Biochemist: The target is a HotDog ACOT-type domain-containing protein from Bacteroidota, possibly just one domain of it: MEGRTSAGSLAVSTEVVLPNDTNALGNLMGGRLLHWMDVNTAIAAHRHCRTIVVTAAVNNVSFGSPIKLASIVTLESKVSRAFTTSMEVSLDVYIED

The starting antibody Fv, with each chain numbered sequentially, is: VH: EVQLVESGGGLVQPGGSLRLSCAASGFTLSSYWMSWVRQAPGKGLEWVSVIFKSGLIFYADSVKGRFTISRHNSKNTLYLQMNSLRAEDTAVYYCARDDDGFDVWGQGTTVTVSS VL: DIVMTQSPSFLSASVGDRVTITCRASQGKYNEVAWYQQKPGKAPKLLIYATDKLQSGVPSRFSGSGSGTEFTLTISSLQPEDFATYYCQQEDVNNFATFGQGTKLEIK

Computed backbone of the complex, before any changes:
């Protein structure tokens, strides 16, 4: 399954930052966000080939400030390059306060 | 028994390449977040790279573009391909399993980058 | 980027002493800090995860606390085997993991 367009593998997840997702400062915990990124990436990879593919690389993950309670976090990932034994996934994260 | 064993370290000239291996036993490597962490002689710990369960990968800025983390799931082995090596890459390299902290470490393999 | 700064960098203490090591994060994004012990020539050993949770097999004289930007590791009654270097570490989405510079604990 080579040369599929990135649109065919698009995975979009939307999460609301809830109290259980936050630290004592009311900020989204880093480990929680990393878990959401891991799951969203796995979905994009699965949609591309319907199997678990070894090795993915992610670009364009950047945060300037803490993510607060009640923020809406949107994770968008897609397969940007895929070959026989590997694929590269592009992941973008958007924050709405 | 859960164990990680690194190999592939050695002496290399600046600009050279090495490939490190980390063999996992007692657990499935792809079921955990796996990292490389290094320690220069007499210095502290520095995280190098991680591969997540999904295959999502991050690199430290100091190695981005030069190092490539990978795994081979049927061999239960983690790799670090190191290219364009510099003197500041001289360190003991550990592989580590991450399960709410780095809870399993290998013994380390030594990389020396010297003329 | 988050910088983790430990204090003190060097500590001399006697067996039986109560010892506290502080780790300060440059930003208050995360309150999940791990603590590691490392003896010369050995790999690090996880002591505390998620700020205050004791790793299996670690003696109860070790404890962690903190929130926001300031975190502490406490050894309630120092034992001979506790002389080592200690590192704090937290997760960061840009650079996954960030370690403090270390605190060397030596016998007085």
């Amino acid at each position: 399954m080579e040369g599929r367009t990135s649109a065919g593998s698009l995975a979009v997840s939307t999460e609301v930052v809830l109290p259980n997702d936050t630290n004592a400062l009311g900020n989204l915990m880093g480990g929680r966000l990393l878990h959401w990124m891991d799951v969203n990436t796995a979905i994009a990879a699965h949609r591309h080939c319907r199997t678990i593919v070894v090795t993915a690389a992610v670009n364009n993950v950047s945060f300037g400030s803490p993510i607060k309670l009640a923020s809406i976090v949107t994770l968008e990932s897609k397969v940007s390059r895929a070959f026989t034994t590997s694929m590269e996934v592009s992941l973008d994260v958007y924050i709405e306060d | 028994e859960v164990q990680l064993v690194e190999s592939g370290g050695g002496l290399v000239q600046p600009g050279g390449s090495l490939r490190l291996s980390c063999a996992a036993s007692g657990f499935t490597l792809s079921s955990y977040w796996m990292s490389w962490v290094r320690q220069a002689p007499g210095k502290g710990l520095e995280w190098v790279s991680v591969i997540f369960k999904s295959g999502l990968i991050f690199y430290a800025d100091s190695v981005k573009g030069r190092f490539t983390i990978s795994r081979h799931n049927s061999k239960n082995t983690l790799y670090l391909q190191m290219n364009s090596l510099r003197a500041e890459d001289t360190a003991v390299y550990y592989c580590a399993r991450d399960d709410d902290g780095f809870d399993v470490w290998g013994q380390g393999t030594t990389v020396t980058v010297s003329s | 980027d988050i910088v983790m700064t430990q204090s003190p960098s060097f500590l001399s203490a006697s067996v039986g002493d109560r010892v506290t090591i502080t780790c300060r994060a440059s930003q208050g994004k995360y309150n999940e800090v791990a603590w590691y012990q490392q003896k010369p020539g050995k790999a690090p050993k996880l002591l505390i995860y998620a700020t205050d949770k004791l790793q299996s097999g670690v003696p109860s004289r070790f404890s962690g606390s903190g929130s926001g930007t300031e975190f502490t590791l406490t050894i309630s009654s120092l034992q001979p085997e506790d002389f080592a270097t200690y590192y704090c570490q937290q997760e960061d989405v840009n650079n996954f993991a960030t370690f403090g510079q270390g605190t060397k604990l030596e016998i007085k």

Structural biologist: All structures and mutation effects here are computed predictions rather than measurements.

Biochemist: What happens with heavy-chain Gly55 to Ile plus Ile57 to Asp?

Structural biologist: In CDR-H2, Gly55 forms a backbone hydrogen bond with target Ala56, and Ile57 lies along the target's Thr55–Ala57 strand. The candidate is a far poorer predicted binder, with no reliable placement. Added bulk or charge could each disturb this close approach.

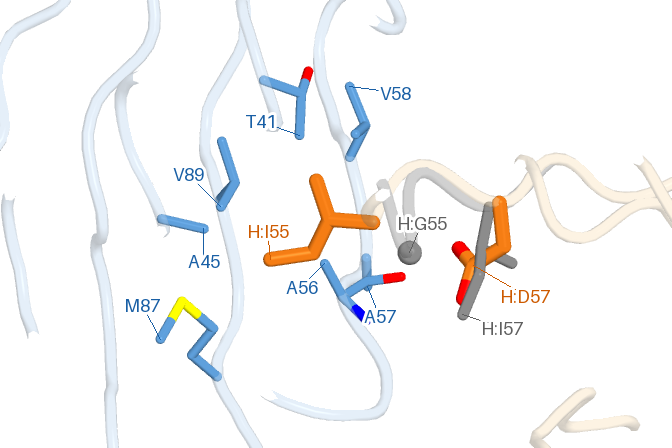
Heavy-chain Gly55 to Ile and Ile57 to Asp, overlaid near target Thr41, Ala56 and Ala57, with old side chains gray, new ones orange and target residues blue. The close-ups each come from a single predicted structure, whose polar contacts are dashed; a bond that most other predictions lack is treated as absent in the text.

Biochemist: And light-chain Asn95 to Gly?

Structural biologist: This CDR-L3 residue has no consistent target contact. Predicted affinity decreases sharply, and the docking becomes uncertain. Contacts don't explain it; perhaps glycine loosens the loop.

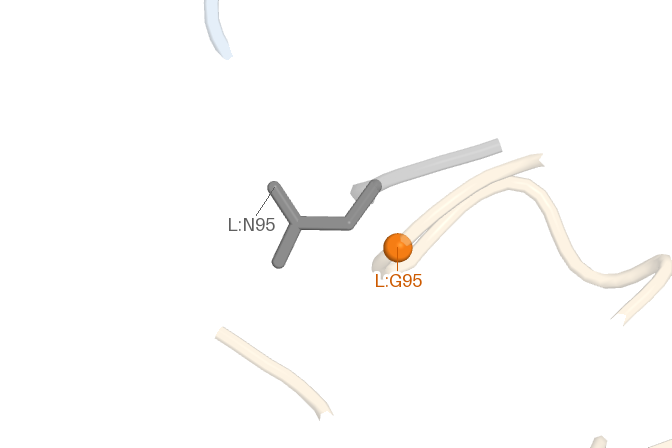
Light-chain Asn95 to Gly, with no target residue close enough to show.

Biochemist: What about heavy-chain Ser54 to Lys?

Structural biologist: Ser54 hydrogen-bonds to target Asp38 and rests against Thr41 and Ala42 on the same helix. The candidate is predicted to bind better and becomes the parent. Lys54 keeps a backbone bond to Asp38, and heavy-chain Gly55 and Leu56 add their own. Heavy-chain Trp33 loses its Asp38 bond but gains target Gly31. No salt bridge appears, so the benefit probably comes from the loop resettling around the acid.

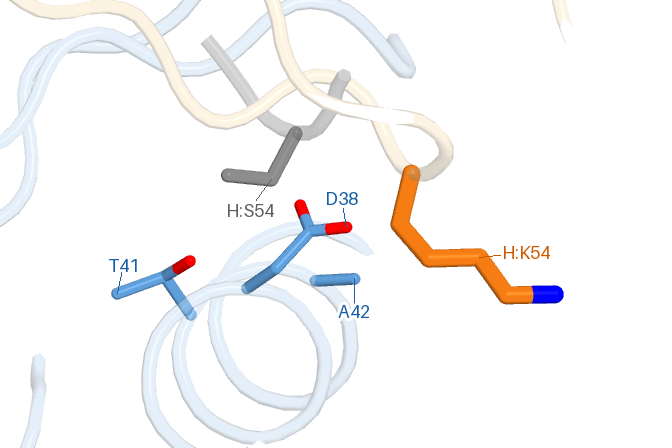
Heavy-chain Ser54 to Lys beside target Asp38, Thr41 and Ala42.

Biochemist: How does heavy-chain Leu56 to Val fare?

Structural biologist: Leu56 nestles among target Met37, Asp38, Thr41 and Ala56, between helix and strand. The modelled interaction gets much weaker, with no dependable arrangement. Valine is shorter and branches nearer the backbone, so it may fill that space poorly.

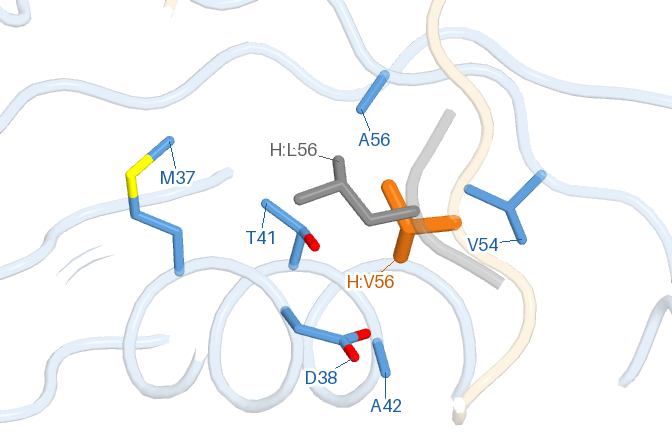
Heavy-chain Leu56 to Val near target Met37, Asp38, Thr41 and Ala56.

Biochemist: And heavy-chain Ile57 to Ser?

Structural biologist: In this parent, Ile57 leans on target Val54, and their backbones hydrogen-bond. The mutation is computed to be strongly unfavorable, leaving the pose unresolved. Serine could still make that bond, so isoleucine's nonpolar bulk or preference for extended backbone probably matters.

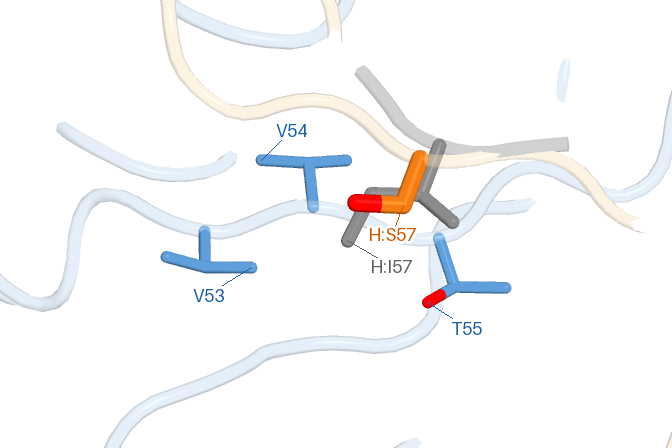
Heavy-chain Ile57 to Ser, overlaid beside target Val53, Val54 and Thr55.

Biochemist: What about heavy-chain Tyr59 to Leu with light-chain Phe96 to Ser?

Structural biologist: Tyr59 touches target Thr55, while Phe96 covers target Leu34. This candidate is predicted to bind far worse and finds no convincing position. Both aromatic rings go at once, so this pair cannot show which matters.

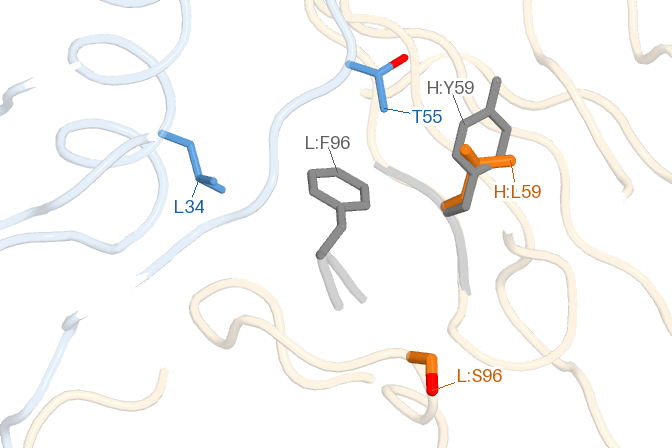
Light-chain Phe96 to Ser and heavy-chain Tyr59 to Leu, overlaid near target Leu34 and Thr55.

Biochemist: Take heavy-chain Gly55 to Ser and Tyr59 to Val, with light-chain Gly28 to Leu.

Structural biologist: Gly55's backbone bonds to target Asp38 and Val54, Tyr59 meets target Thr55, and Gly28 grazes target Pro66. Predicted affinity decreases steeply, and no clear complex emerges. Even serine might crowd position 55, though the other mutations could be responsible.

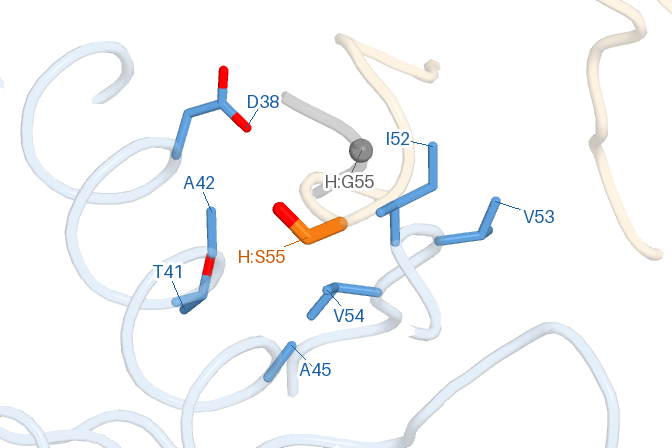
Heavy-chain Gly55 to Ser, overlaid near target Asp38, Thr41, Ala42 and Val54.

Biochemist: What of heavy-chain Phe52 to Tyr and Gly55 to Ala, plus light-chain Glu32 to Asp?

Structural biologist: Phe52 sits against target Leu34 and Asp38, Gly55 makes those same backbone bonds, and Glu32 brushes target Asn23 and Met29. The result is a much poorer predicted binder of uncertain orientation. Each mutation is chemically modest, and replacing Gly55 is again a suspect without being isolated.

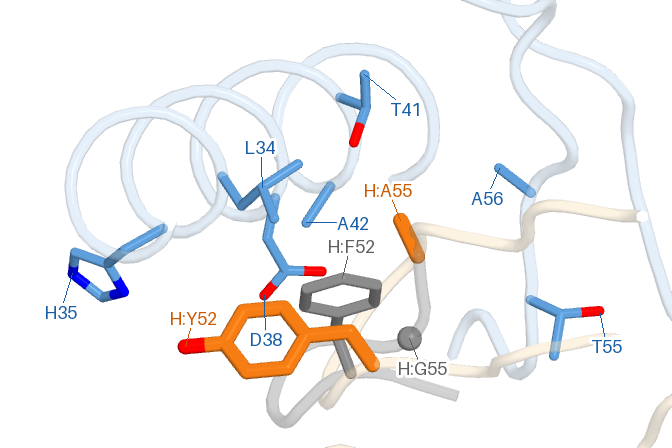
Heavy-chain Gly55 to Ala and Phe52 to Tyr near target Leu34, Asp38 and Thr41.

Biochemist: And light-chain Phe96 to Ser alone?

Structural biologist: Its ring lies against target Leu34. The modelled interaction gets far weaker, without a trustworthy pose. This mutation is therefore enough to account for the earlier pair's result, probably because a small polar group cannot cover the leucine.

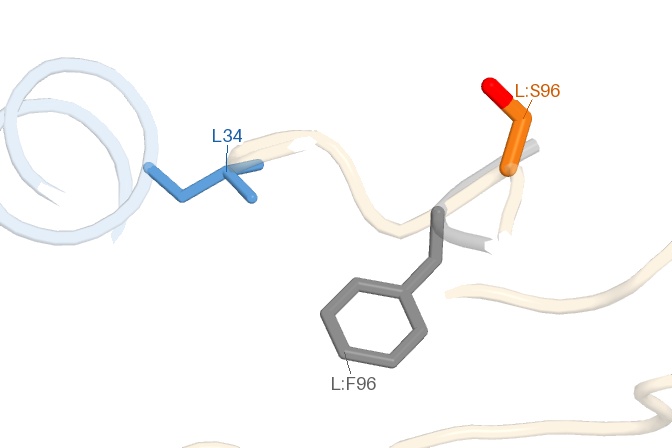
Light-chain Phe96 to Ser, overlaid beside target Leu34.

Biochemist: How about light-chain Tyr30 to Gln with Val93 to Arg?

Structural biologist: Tyr30, in CDR-L1, rests on target Gly30, and Val93 contacts target Leu33, Leu34 and Met37. The candidate is predicted to bind worse. Gln30 turns to target Asn27 and Pro66 and bonds to the Leu28 and Ile67 backbones, while Arg93 meets only target Phe63. Light-chain Lys29 and Glu91 also lose contacts. The new hydrogen bonds apparently don't repay leaving the hydrophobic helix face.

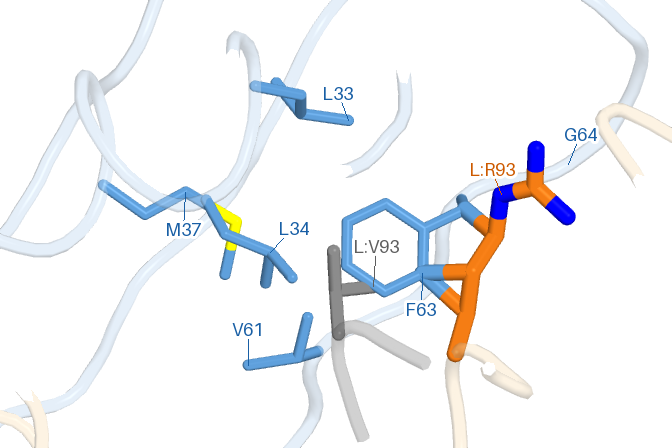
Light-chain Val93 to Arg near target Leu33, Leu34, Met37 and Phe63.

Biochemist: And heavy-chain Lys53 to Tyr with light-chain Tyr30 to Ile?

Structural biologist: Lys53 bonds to target Asp38 through its backbone, and Tyr30 covers target Gly30. The pair is computed to be highly unfavorable, with no settled docking. Losing either a positive charge near the acid or a flat ring over the glycine could explain it.

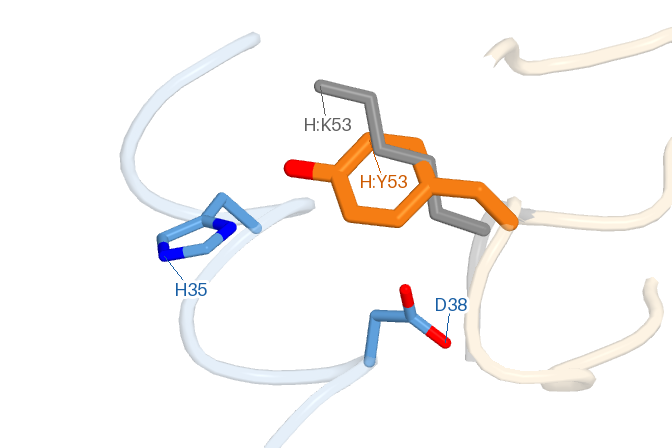
Heavy-chain Lys53 to Tyr, overlaid near target His35 and Asp38.

Biochemist: What about light-chain Asn31 to Asp and Glu91 to Leu?

Structural biologist: Asn31 touches target Leu25 and hydrogen-bonds to Asn27, while Glu91 bonds to the backbone of target Gly31. Predicted affinity increases, and both mutations enter the parent. Asp31 contacts target Asn23 and Leu25, and Leu91 settles against target Gly30 and Leu34. Leucine plausibly suits that nonpolar surface better than an acid, but the credit cannot be divided.

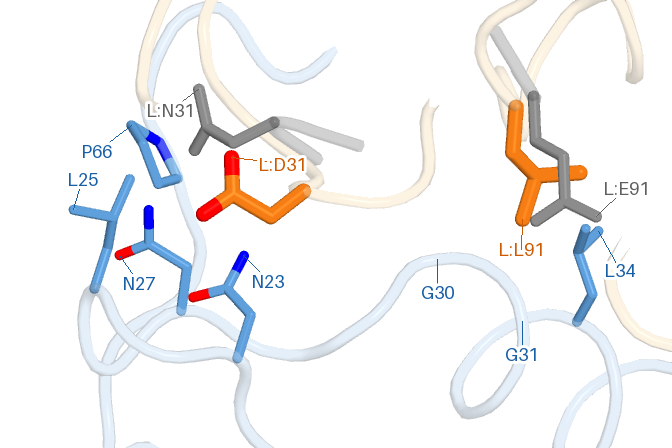
Light-chain Asn31 to Asp and Glu91 to Leu near target Asn23, Leu25, Gly30 and Leu34.

Biochemist: Take heavy-chain Phe52 to Leu and Phe58 to Leu, with light-chain Tyr30 to Phe.

Structural biologist: On the target, Phe52 touches Leu34 and Asp38, Phe58 touches Leu34 and Val58, and Tyr30 touches Gly30. The modelled interaction gets stronger, making this the parent. Leu52 keeps both partners, and Leu58 keeps Val58. Phe30 now spans target Gly30, Leu33 and Phe63, with a backbone bond to Asn23, and light-chain Glu32 bonds to target Gly30's backbone. Without its hydroxyl the ring may sit deeper, though the leucines could contribute too.

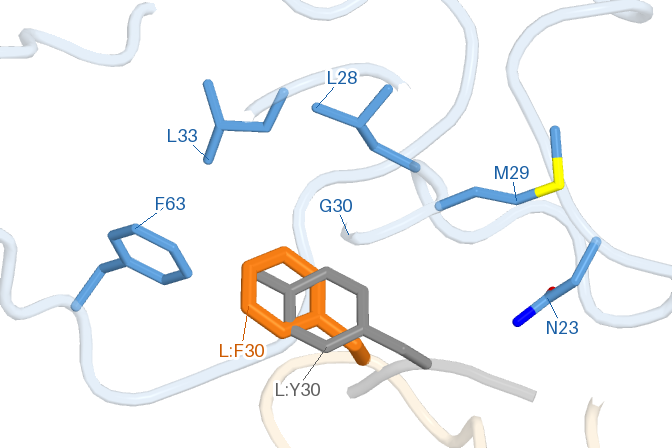
Light-chain Tyr30 to Phe near target Asn23, Gly30, Leu33 and Phe63.

Biochemist: And light-chain Phe30 to Lys?

Structural biologist: Phe30 holds the contacts just described, with target Asn23, Gly30, Leu33 and Phe63. The candidate is predicted to bind much worse. Lys30 only skims Asn23, while light-chain Val93 loses target Met37 and light-chain Asn94 loses its bond to target Val61. The ring seems to fill a hydrophobic patch and help seat CDR-L3.

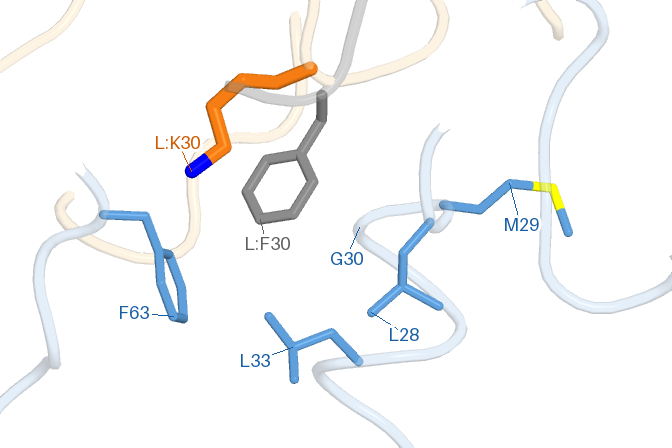
Light-chain Phe30 to Lys near target Gly30, Leu33 and Phe63.

Biochemist: What of heavy-chain Ile51 to Leu and Tyr59 to Thr, plus light-chain Asn94 to Asp?

Structural biologist: Neither heavy-chain residue consistently touches the target in this parent, but Asn94 contacts target Val61 and bonds to its backbone. Predicted affinity is about the same, so the parent stays. None of the new residues makes a lasting contact. The Val61 bond looks dispensable, unless the other mutations compensate.

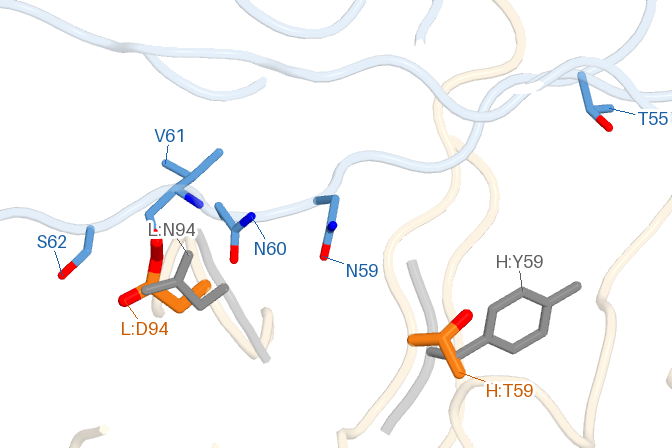
Light-chain Asn94 to Asp and heavy-chain Tyr59 to Thr near target Thr55 and Val61.

Biochemist: How about heavy-chain Leu52 to His and Gly55 to Arg, with light-chain Asp31 to Thr?

Structural biologist: Leu52 lies against target Leu34 and Asp38, Gly55's backbone bonds to Asp38, and Asp31 now bonds to target Asn27. This is a far poorer predicted binder, with no credible placement. Arginine may not fit at 55, consistent with every Gly55 replacement so far, though none comes alone.

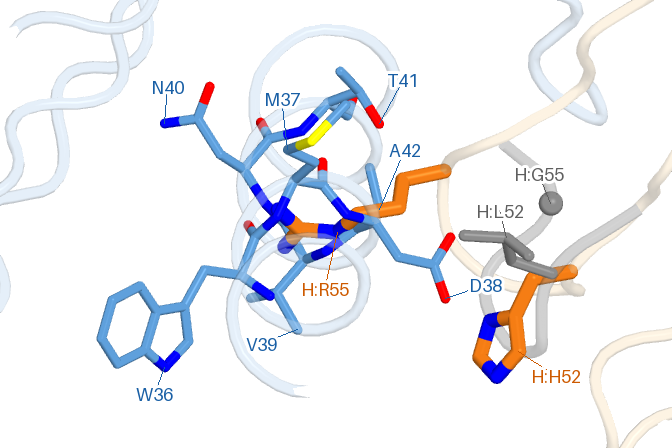
Heavy-chain Gly55 to Arg and Leu52 to His, overlaid near target Met37, Asp38 and Thr41.

Biochemist: And light-chain Leu91 to Met?

Structural biologist: Leu91 contacts target Gly30 and Leu34. The modelled interaction is essentially unchanged, and the parent keeps leucine. Met91 retains both contacts and adds target Gly31, while light-chain Phe30 gains target Met29. Either nonpolar side chain seems adequate.

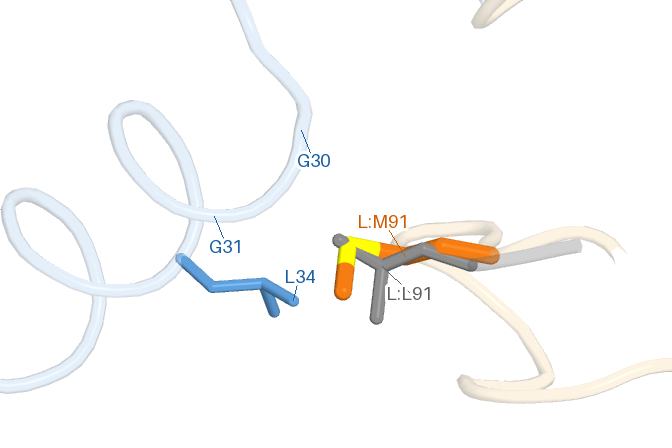
Light-chain Leu91 to Met beside target Gly30, Gly31 and Leu34.

Biochemist: Which design comes out best overall?

Structural biologist: The parent carrying heavy-chain Leu52, Lys54 and Leu58 with light-chain Phe30, Asp31 and Leu91. It is predicted to bind far better than the start, with a confidently modelled interface.

Its sequence is: VH: EVQLVESGGGLVQPGGSLRLSCAASGFTLSSYWMSWVRQAPGKGLEWVSVILKKGLILYADSVKGRFTISRHNSKNTLYLQMNSLRAEDTAVYYCARDDDGFDVWGQGTTVTVSS VL: DIVMTQSPSFLSASVGDRVTITCRASQGKFDEVAWYQQKPGKAPKLLIYATDKLQSGVPSRFSGSGSGTEFTLTISSLQPEDFATYYCQQLDVNNFATFGQGTKLEIK

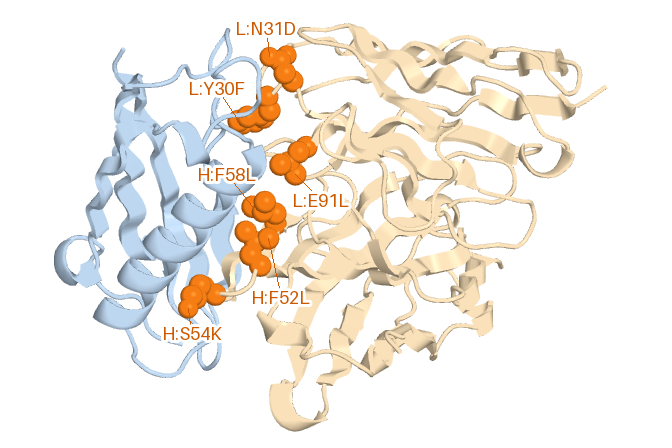
The final complex, with the target pale blue, the binder pale orange and side chains differing from the start as orange spheres.

Biochemist: What does this target want from a binder?

Structural biologist: The predictions favor nonpolar cover for the target's helix face at Gly30, Leu33, Leu34 and Met37, and for nearby Phe63. Light-chain Phe30, Val93, Phe96 and leucine or methionine at 91 supply it, with heavy-chain Trp33 and Leu52 also meeting Leu34.

They also favor surrounding target Asp38 with backbone hydrogen bonds from heavy-chain residues 53 to 56, with lysine at 54 and probably glycine at 55. Heavy-chain Leu56 bridges the target's helix and strand, and Ile57 and Leu58 continue along that strand.

They argue against polar or charged replacements at light-chain 30 and 96 or heavy-chain 57, against shortening heavy-chain Leu56, and against glycine at light-chain 95, even though Asn95 makes no consistent contact.